# Substitutions in a nanobody against a BspA family surface protein

The target was a BspA family leucine-rich repeat surface protein from Pseudomonadota, possibly a single domain of it: MENHDREHFSALGCPSSVTWTNDISKMFTQTDISHMKTKGIDLGDYRSVSINAVAIYSRVKSGSMPPPGSGEDRWTADMVNLFGCWIQQNTPE

The starting binder was a nanobody of 121 residues: EVQLVESGGGVVQPGGSLRLSCAASGFTFSDYVMYWYRQAAGIERELIARIFVSGSPNYVDSVKGRFTISRDNSENTMYLQMNSLRAEDTGLYYCAAAALRGSSGRPDRYWGQGTLVTVSS

Predicted starting complex, target first:
């Protein structure tokens, strides 16, 4: 089913504006934030996420973030797509 | 139990307008990405529009500029304003909802039953 979802999202492209304030900051839970602080990344902080955006994208796309056993559900294809769009737009705040 | 109920379908002439509604219950509406799909006879259901929790919309090219998706989180309702309708827009229009996070024990998407839109000359 992953291939079907990707086909649909490719046809949609990106929203015209994706920002930290309106979109990205709402995608991380407190559990996500606590977990990544032990690895030196503050998911609650715009600059920290912006600087690490490509690495975060790779991990949420592969499913290694959130870690298995963390108690957090995986990002959906929509969330991965939205984050990728934010990167394409140069991570606006 | 999750329910999505579409309304606003009907018969309209080419060039006309319709406004569809999708009333949602059984989940926290503001945490869900919402969608409109349509299905013409004999064709697979196609995604035509998506709206993120922030209100940021997406459209496929065939409806871009003619359709506007919107949501009112205080009313648990999503809308599709369809302008400049064409015969090829005829079909069943479904709303769908997906949480921001996947979860075991619930489907990837919840679906409505559809509302029929007929554009006839």
């Amino acid at each position: 089913m992953e291939n079907h979802d990707r086909e649909h999202f490719s046809a949609l492209g990106c929203p015209s504006s994706v920002t930290w304030t309106n979109d990205i900051s709402k995608m991380f839970t407190q559990t996500d934030i606590s977990h990544m602080k032990t690895k030196g990344i503050d998911l609650g902080d715009y600059r920290s996420v912006s600087i690490n955006a490509v690495a975060i994208y790779s991990r949420v796309k592969s499913g290694s973030m959130p870690p298995p056993g963390s108690g957090e559900d995986r990002w959906t294809a929509d969330m991965v797509n939205l984050f990728g769009c934010w990167i394409q737009q140069n991570t606006p705040e | 139990e999750v329910q999505l109920v579409e309304s606003g379908g009907g018969v309209v002439q080419p060039g006309g307008s319709l406004r569809l509604s999708c009333a949602a219950s059984g989940f926290t509406f503001s945490d869900y990405v919402m969608y409109w799909y349509r299905q013409a006879a004999g064709i697979e259901r196609e995604l035509i529009a998506r709206i993120f929790v922030s209100g940021s919309p997406n459209y496929v090219d065939s409806v871009k500029g003619r359709f506007t998706i919107s949501r009112d989180n205080s009313e648990n309702t999503m809308y599709l304003q369809m302008n400049s309708l064409r015969a090829e827009d005829t079909g069943l229009y479904y709303c769908a909802a997906a949480a921001l996070r996947g979860s075991s024990g619930r489907p990837d998407r919840y679906w409505g039953q559809g509302t029929l839109v007929t554009v006839s000359s």

The site combined target helices, bearing L12, M27, D78, M79, N81 and L82, with loops that included G13 to V18, D23 and T76. The nanobody initially met it through Y35 in CDR1, framework residue L47, and the CDR2 and CDR3 loops. Numbering is sequential along each chain and follows no antibody scheme.

All structures and effects of substitutions were computed, not measured. Each step modified the best design so far and was judged against it.

## Step 1: A99->Q + R101->A + R109->Y

In CDR3, A99 grazed target T76, and R109 formed a salt bridge with target D78. R101 paired with target D32 and E72, lay against W75 and hydrogen-bonded to the M27 backbone. The prediction was for far worse binding. The variant could not be placed reliably; removing positive charges that faced acidic residues may have contributed, but no substitution was isolated.

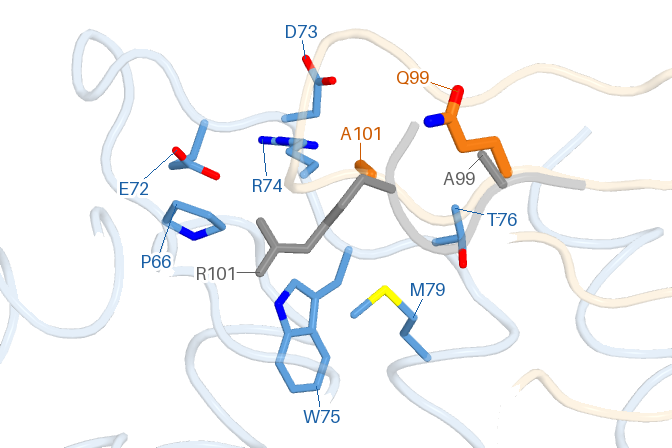
R101->A and A99->Q near target E72, W75 and T76, with old side chains gray, new ones orange and target residues blue. Throughout, dashed lines are the polar contacts of just the one model drawn; the text follows the consensus of the predictions, so the two can differ.

## Step 2: R50->Q + G102->P + R109->L

R50 in CDR2 touched target L12, hydrogen-bonded to N81 and, like binder R109, formed a salt bridge with D78. G102 in CDR3 skirted target D73 and R74. Predicted binding strength was far lower than for the starting design. No dependable pose emerged. Both of the salt-bridging partners of target D78 had become neutral, a plausible cause.

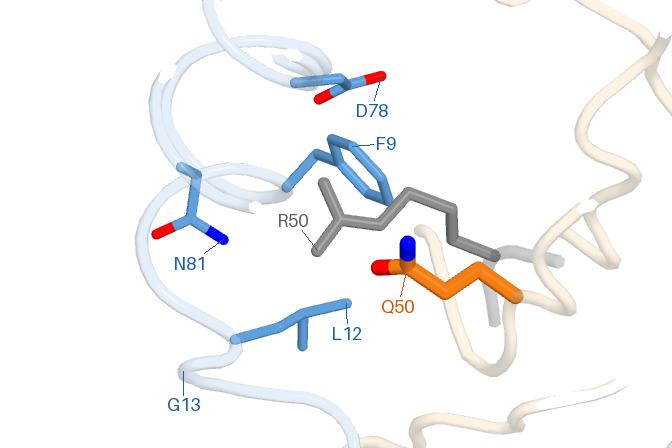
R50->Q beside target L12, D78 and N81.

## Step 3: F52->Y + R109->H

F52 in CDR2 rested against target P15 and L82, while R109 paired with target D78. With these substitutions in the sequence, affinity was expected to be lower. The new contacts were uncertain. Tyrosine's hydroxyl might suit that nonpolar patch poorly, though its effect could not be separated from the histidine's.

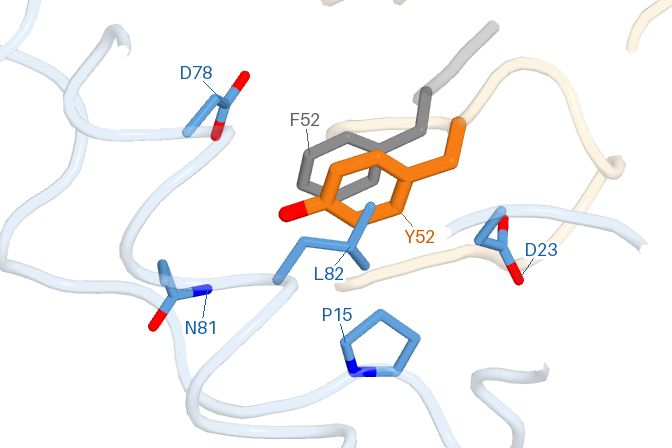
F52->Y near target P15, D78 and L82.

## Step 4: N58->Y + R101->H

N58 in CDR2 lay against target L12 and P15 and hydrogen-bonded to the C14 backbone; R101 engaged target M27, D32, E72 and W75. Binding was predicted to be greatly weakened. With no trustworthy pose, crowding by tyrosine and histidine's shorter reach both remained possible explanations.

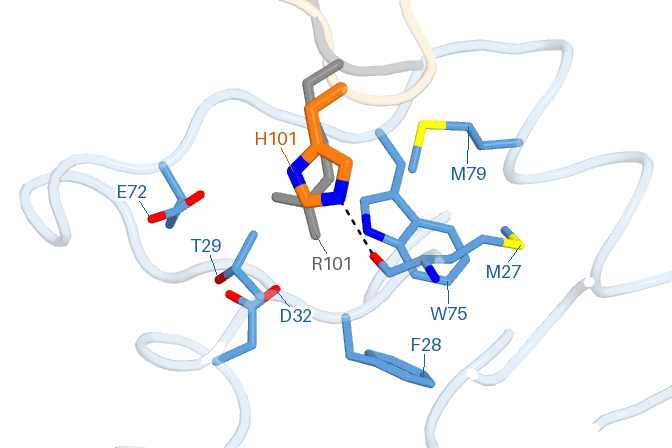
R101->H among target M27, D32, E72 and W75.

## Step 5: S56->N + P57->A

Both CDR2 residues brushed target P15, and S56 also approached target S17. The modelled complex was likely tighter than the starting one, and both substitutions were carried forward. N56 settled against target P15 and hydrogen-bonded to D23 and the S17 backbone, while A57 stayed peripheral. Binder N58 shifted a hydrogen bond from the backbone of target C14 to that of G13. The longer amide, the release of proline's constraint, or both may have improved the fit.

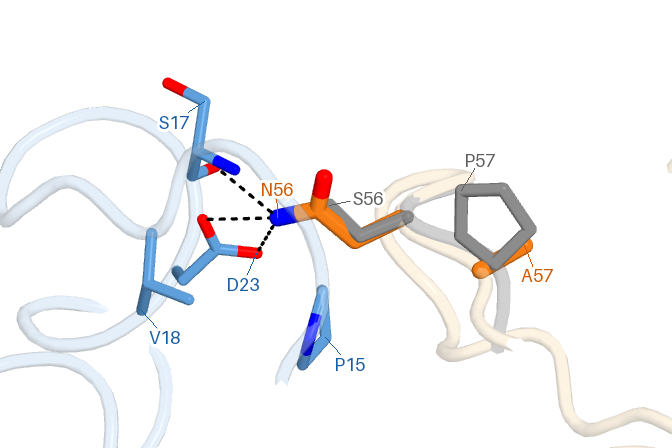
S56->N and P57->A beside target P15, S17 and D23.

## Step 6: R50->S + S103->N

R50 now bonded to the target G13 backbone besides engaging L12, D78 and N81. S103 in CDR3 only grazed target D73. Predicted binding went down sharply. No reliable arrangement was found, probably because serine lacks the length and charge to replace arginine.

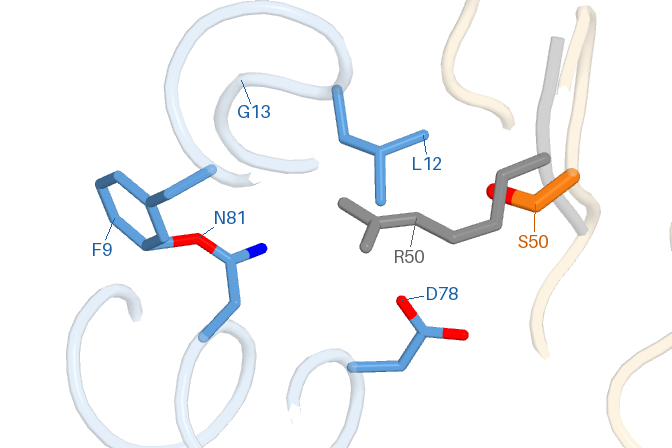
R50->S near target G13, D78 and N81.

## Step 7: R50->K + F52->H

These CDR2 residues both contacted target D78, with F52 also covering target P15 and L82. The computed verdict was far worse binding, and the pose was unresolved. Lysine retained the charge but not arginine's broad hydrogen-bonding group, while histidine made a nonpolar contact more polar. Either could have been responsible.

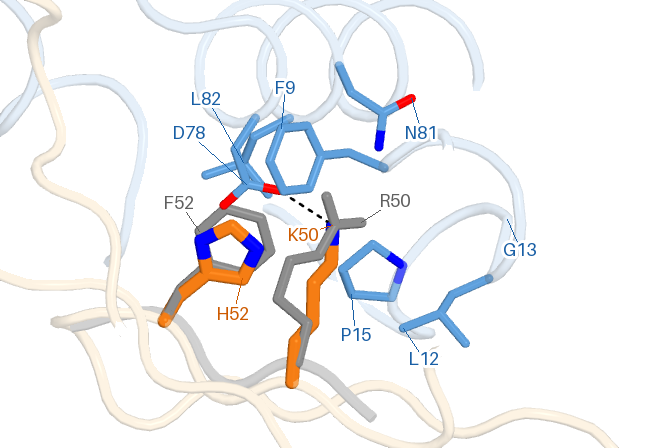
R50->K and F52->H facing target P15, D78, N81 and L82.

## Step 8: R50->Y + G102->K

R50 held its salt bridge with target D78, and G102 shared a main-chain hydrogen bond with target R74. Modelled binding seemed far weaker than for the best design so far. The variant had no convincing placement. Tyrosine could not supply the salt bridge, and lysine may have been unwelcome near the positive target R74.

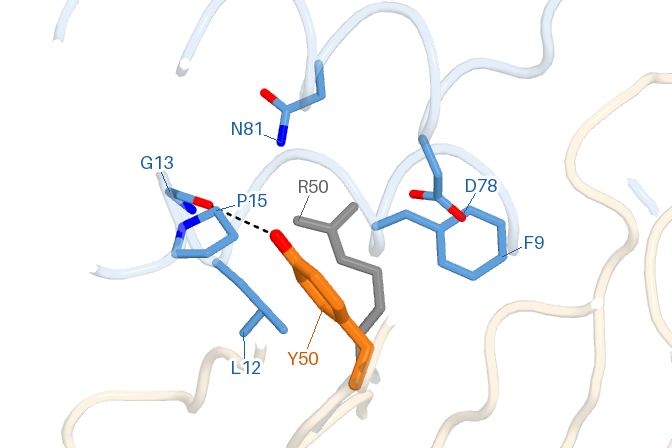
R50->Y beside target L12, G13, D78 and N81.

## Step 9: R50->M + N58->F + L100->Y

R50 engaged target D78 and N81, and N58 nestled along target L12 to P15. L100 in CDR3 touched target M79 and bonded through its backbone to T76. Once these substitutions were in place, predicted affinity was far lower. New contacts could not be assigned, but the lost charge at 50 and added bulk at 58 were both candidates.

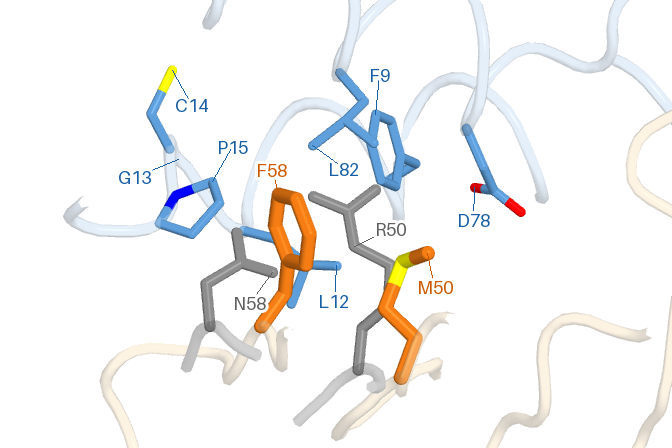
N58->F and R50->M near target L12, C14, P15 and D78.

## Step 10: S103->P + R109->Y

S103 lay at the edge of target D73. R109 by now rested against target F9, without its initial salt bridge. Binding was predicted to improve, and both substitutions were kept. P103 still only grazed target D73, and Y109 lightly met target M1, F9 and D78. Elsewhere, binder R101 traded a hydrogen bond to the target D73 backbone for contact with R74, and binder P107 reached target T76. The benefit may therefore have come indirectly, through the shape of CDR3.

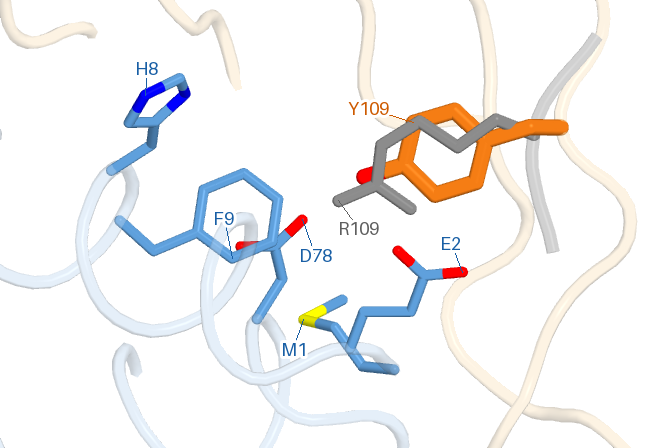
R109->Y near target M1, F9 and D78.

## Step 11: R101->K + G105->N

R101 bonded to the target M27 backbone, paired with D32 and E72, and lay along D73 to W75. G105 skimmed target R74 to A77. The resulting complex was predicted to be far looser. K101 touched target M27, F28, T29 and M79 but made none of arginine's polar bonds, and N105 had no persistent contact. This suggested that charge alone was insufficient at 101, although N105 may have contributed.

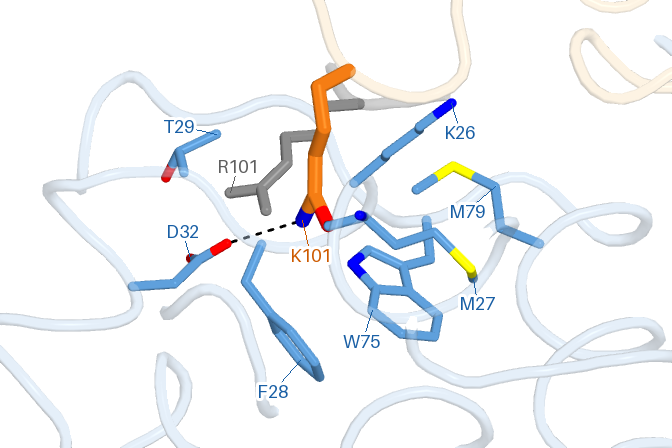
R101->K among target M27, F28, T29, D32 and M79.

## Step 12: V33->L + R106->Q

V33 in CDR1 just reached target D78, and R106 in CDR3 leaned on target M1. Predicted binding stayed about where it was, and the pair was not adopted. L33 made fuller contact with target D78, whereas Q106 had no lasting partner. The effects may have been small or offsetting.

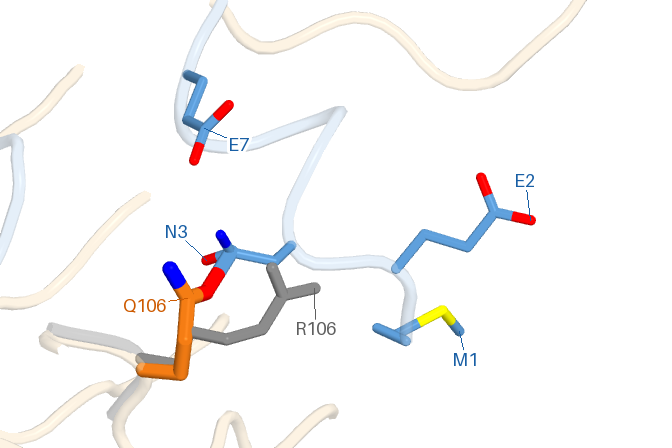
R106->Q near target M1, E2, N3 and E7.

## Step 13: N58->V + Y59->F + G102->R

N58 hydrogen-bonded to the backbones of target L12 and G13, its neighbour Y59 brushed target L12, and G102 bonded to the target R74 backbone. The prediction was much poorer binding, with no settled pose. Branched valine may have fitted the target loop badly, or arginine may have been repelled by target R74.

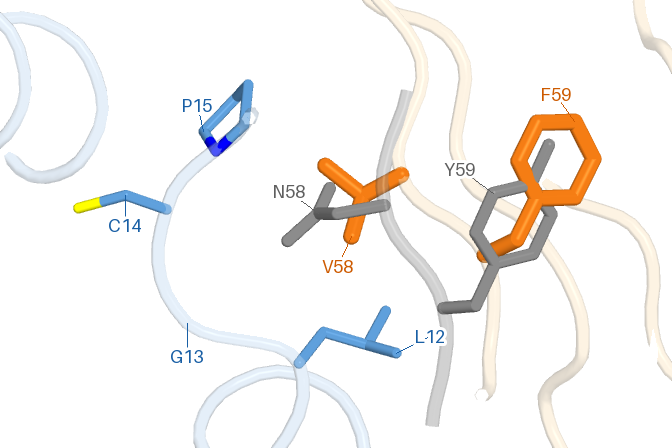
N58->V and Y59->F along target L12 to P15.

## Step 14: N56->S + G102->S + G105->S

N56 engaged target P15, S17 and D23, while the CDR3 glycines bordered target R74 to A77. Computed binding strength seemed about level with the best design so far, which was retained. S56 lost the bond to target S17 but kept P15 and D23. S102 preserved the backbone bond to target R74, and S105 added one to target A77, while binder R101 lost contact with target D73 and W75. Asparagine at 56 thus appeared dispensable in this combination.

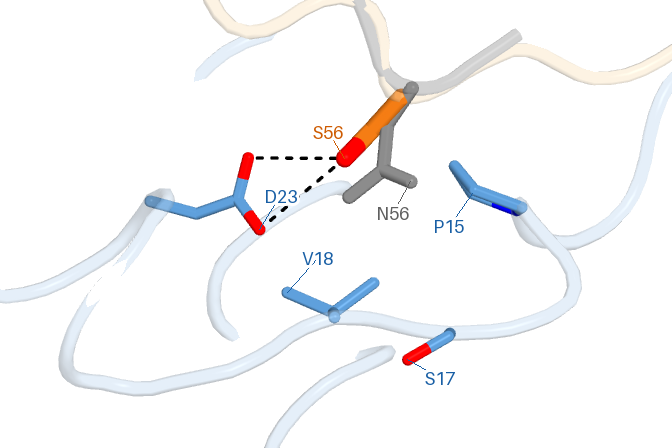
N56->S beside target P15, S17 and D23.

## Step 15: R50->S + N58->D + Y59->R

All three CDR2 residues bordered target L12, with R50 also holding target D78 and N81. The substitutions were predicted to weaken binding severely. No credible complex emerged, as in every earlier replacement of R50, making its loss the simplest explanation.

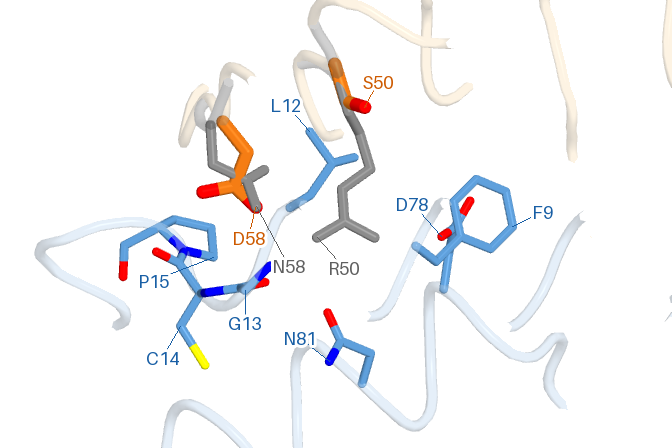
N58->D and R50->S near target L12, G13, D78 and N81.

## Step 16: N58->L + Y59->R + Y109->L

N58 followed target L12 to P15, Y59 grazed target L12, and Y109 made glancing contact with target M1, F9 and D78. With this combination, affinity was expected to be far lower. The uncertain pose offered no explanation, although leucine may have been awkward against the target backbone near binder position 58.

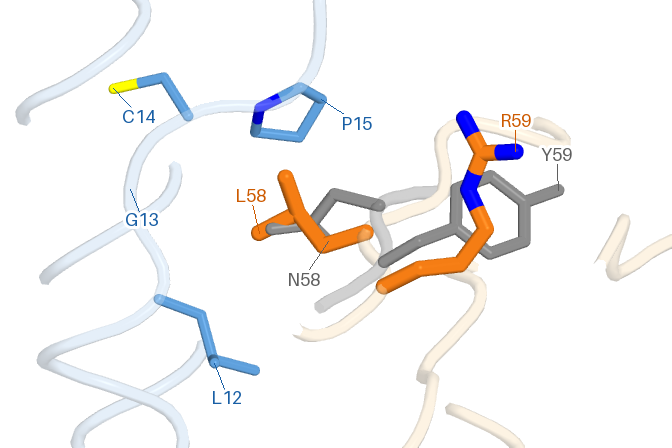
N58->L and Y59->R along target L12 to P15.

## Step 17: N58->S + L100->W + G105->D

N58 bonded to the target L12 and G13 backbones, L100 contacted target T76 and M79, and G105 skimmed target R74 to A77. The modelled complex was likely tighter, and all three substitutions were carried forward.

W100 spread across target M27, D78, M79 and L82 and kept a backbone bond to T76. S58 lost asparagine's hydrogen bonds but stayed against target L12, C14 and P15, while D105 had no stable partner. Binder Y59 gained a main-chain bond with target L12, and binder V33 replaced Y35 in packing against target D78. R101 lost its salt bridges. Tryptophan's broad ring covering a largely nonpolar patch was a plausible source of the gain, though it was never tested alone.

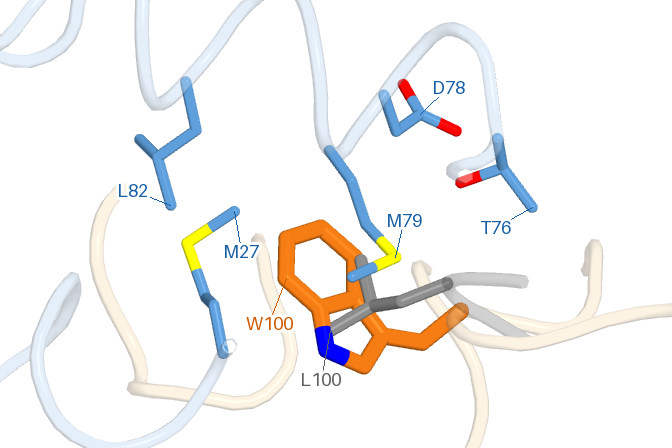
L100->W among target M27, T76, D78, M79 and L82.

## Step 18: R106->P + Y109->V

R106 now had no consistent target contact, and Y109 only brushed target H4. Predicted binding dropped steeply, and the variant could not be positioned with confidence. Such sparse contacts did not explain the loss; proline and valine may instead have distorted CDR3.

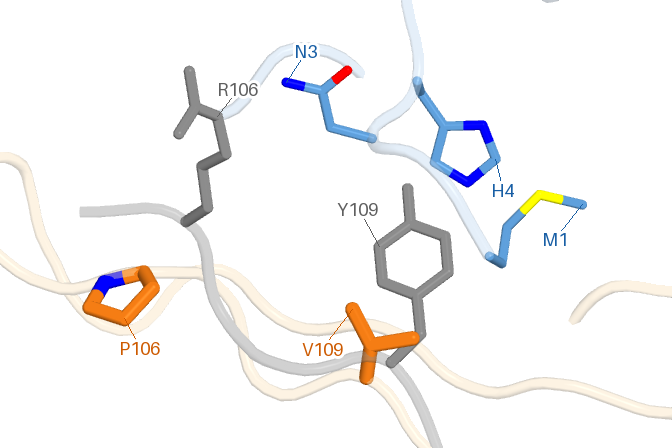
Y109->V and R106->P near target M1, N3 and H4.

## Step 19: A99->I + R106->Y

A99 lightly touched target T76, and R106 remained without a steady partner. The computed outcome was far worse binding, with no reliable pose. Again the contacts gave little explanation, though a larger residue at 99, also present in step 1, might have displaced its CDR3 neighbours.

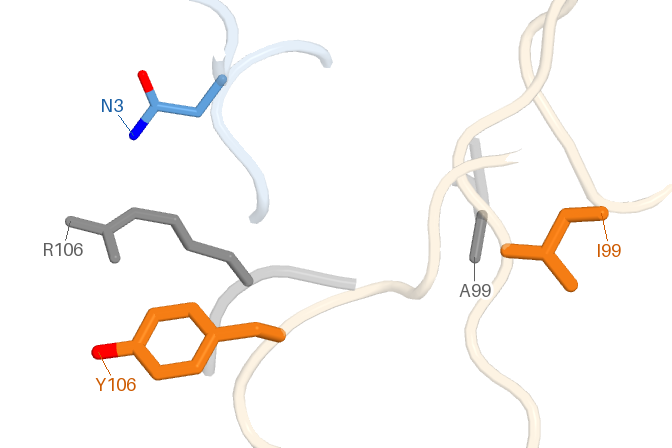
R106->Y and A99->I, shown with target N3.

## The resulting design

The best design overall came from step 17 and was predicted to bind far better than the start. It carried S56->N + P57->A + N58->S + L100->W + S103->P + G105->D + R109->Y, and its interface was modelled with confidence.

Its sequence was: EVQLVESGGGVVQPGGSLRLSCAASGFTFSDYVMYWYRQAAGIERELIARIFVSGNASYVDSVKGRFTISRDNSENTMYLQMNSLRAEDTGLYYCAAAAWRGPSDRPDYYWGQGTLVTVSS

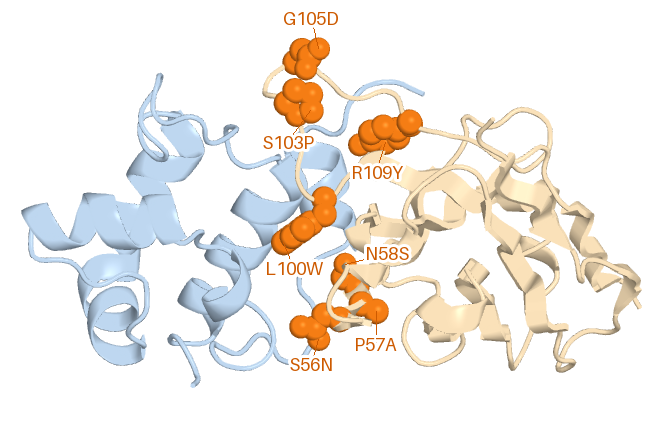
The whole final complex, with the target pale blue, the binder pale orange and side chains that differ from the start as orange spheres.

## What the target wants from a binder

The predictions favored arginine at binder position 50, pairing with target D78 and bonding to N81, supported by a hydrogen bond from binder Y35 to D78. Around this polar centre they favored nonpolar cover: binder F52 over target P15 and L82, binder W100 over target M27, M79 and L82, and framework L47 and V60 against target L12. Arginine was also preferred at 101, where its bond to the target M27 backbone persisted after its salt bridges had gone. Compact, neutral, polar residues suited the target loops: serine at binder position 54 and asparagine or serine at 56 for target D23, and serine or asparagine at 58 for target L12 to P15.

The predictions disfavored every variant that replaced binder R50 or R101, even with lysine, made F52 more polar, or put a hydrophobic, aromatic or acidic residue at 58. Variants enlarging A99, or placing proline or a long basic residue at 102, also fared poorly, and sparse contact did not make a CDR3 position safe to change. Because substitutions always came in groups, these preferences remained inferences, best supported for R50.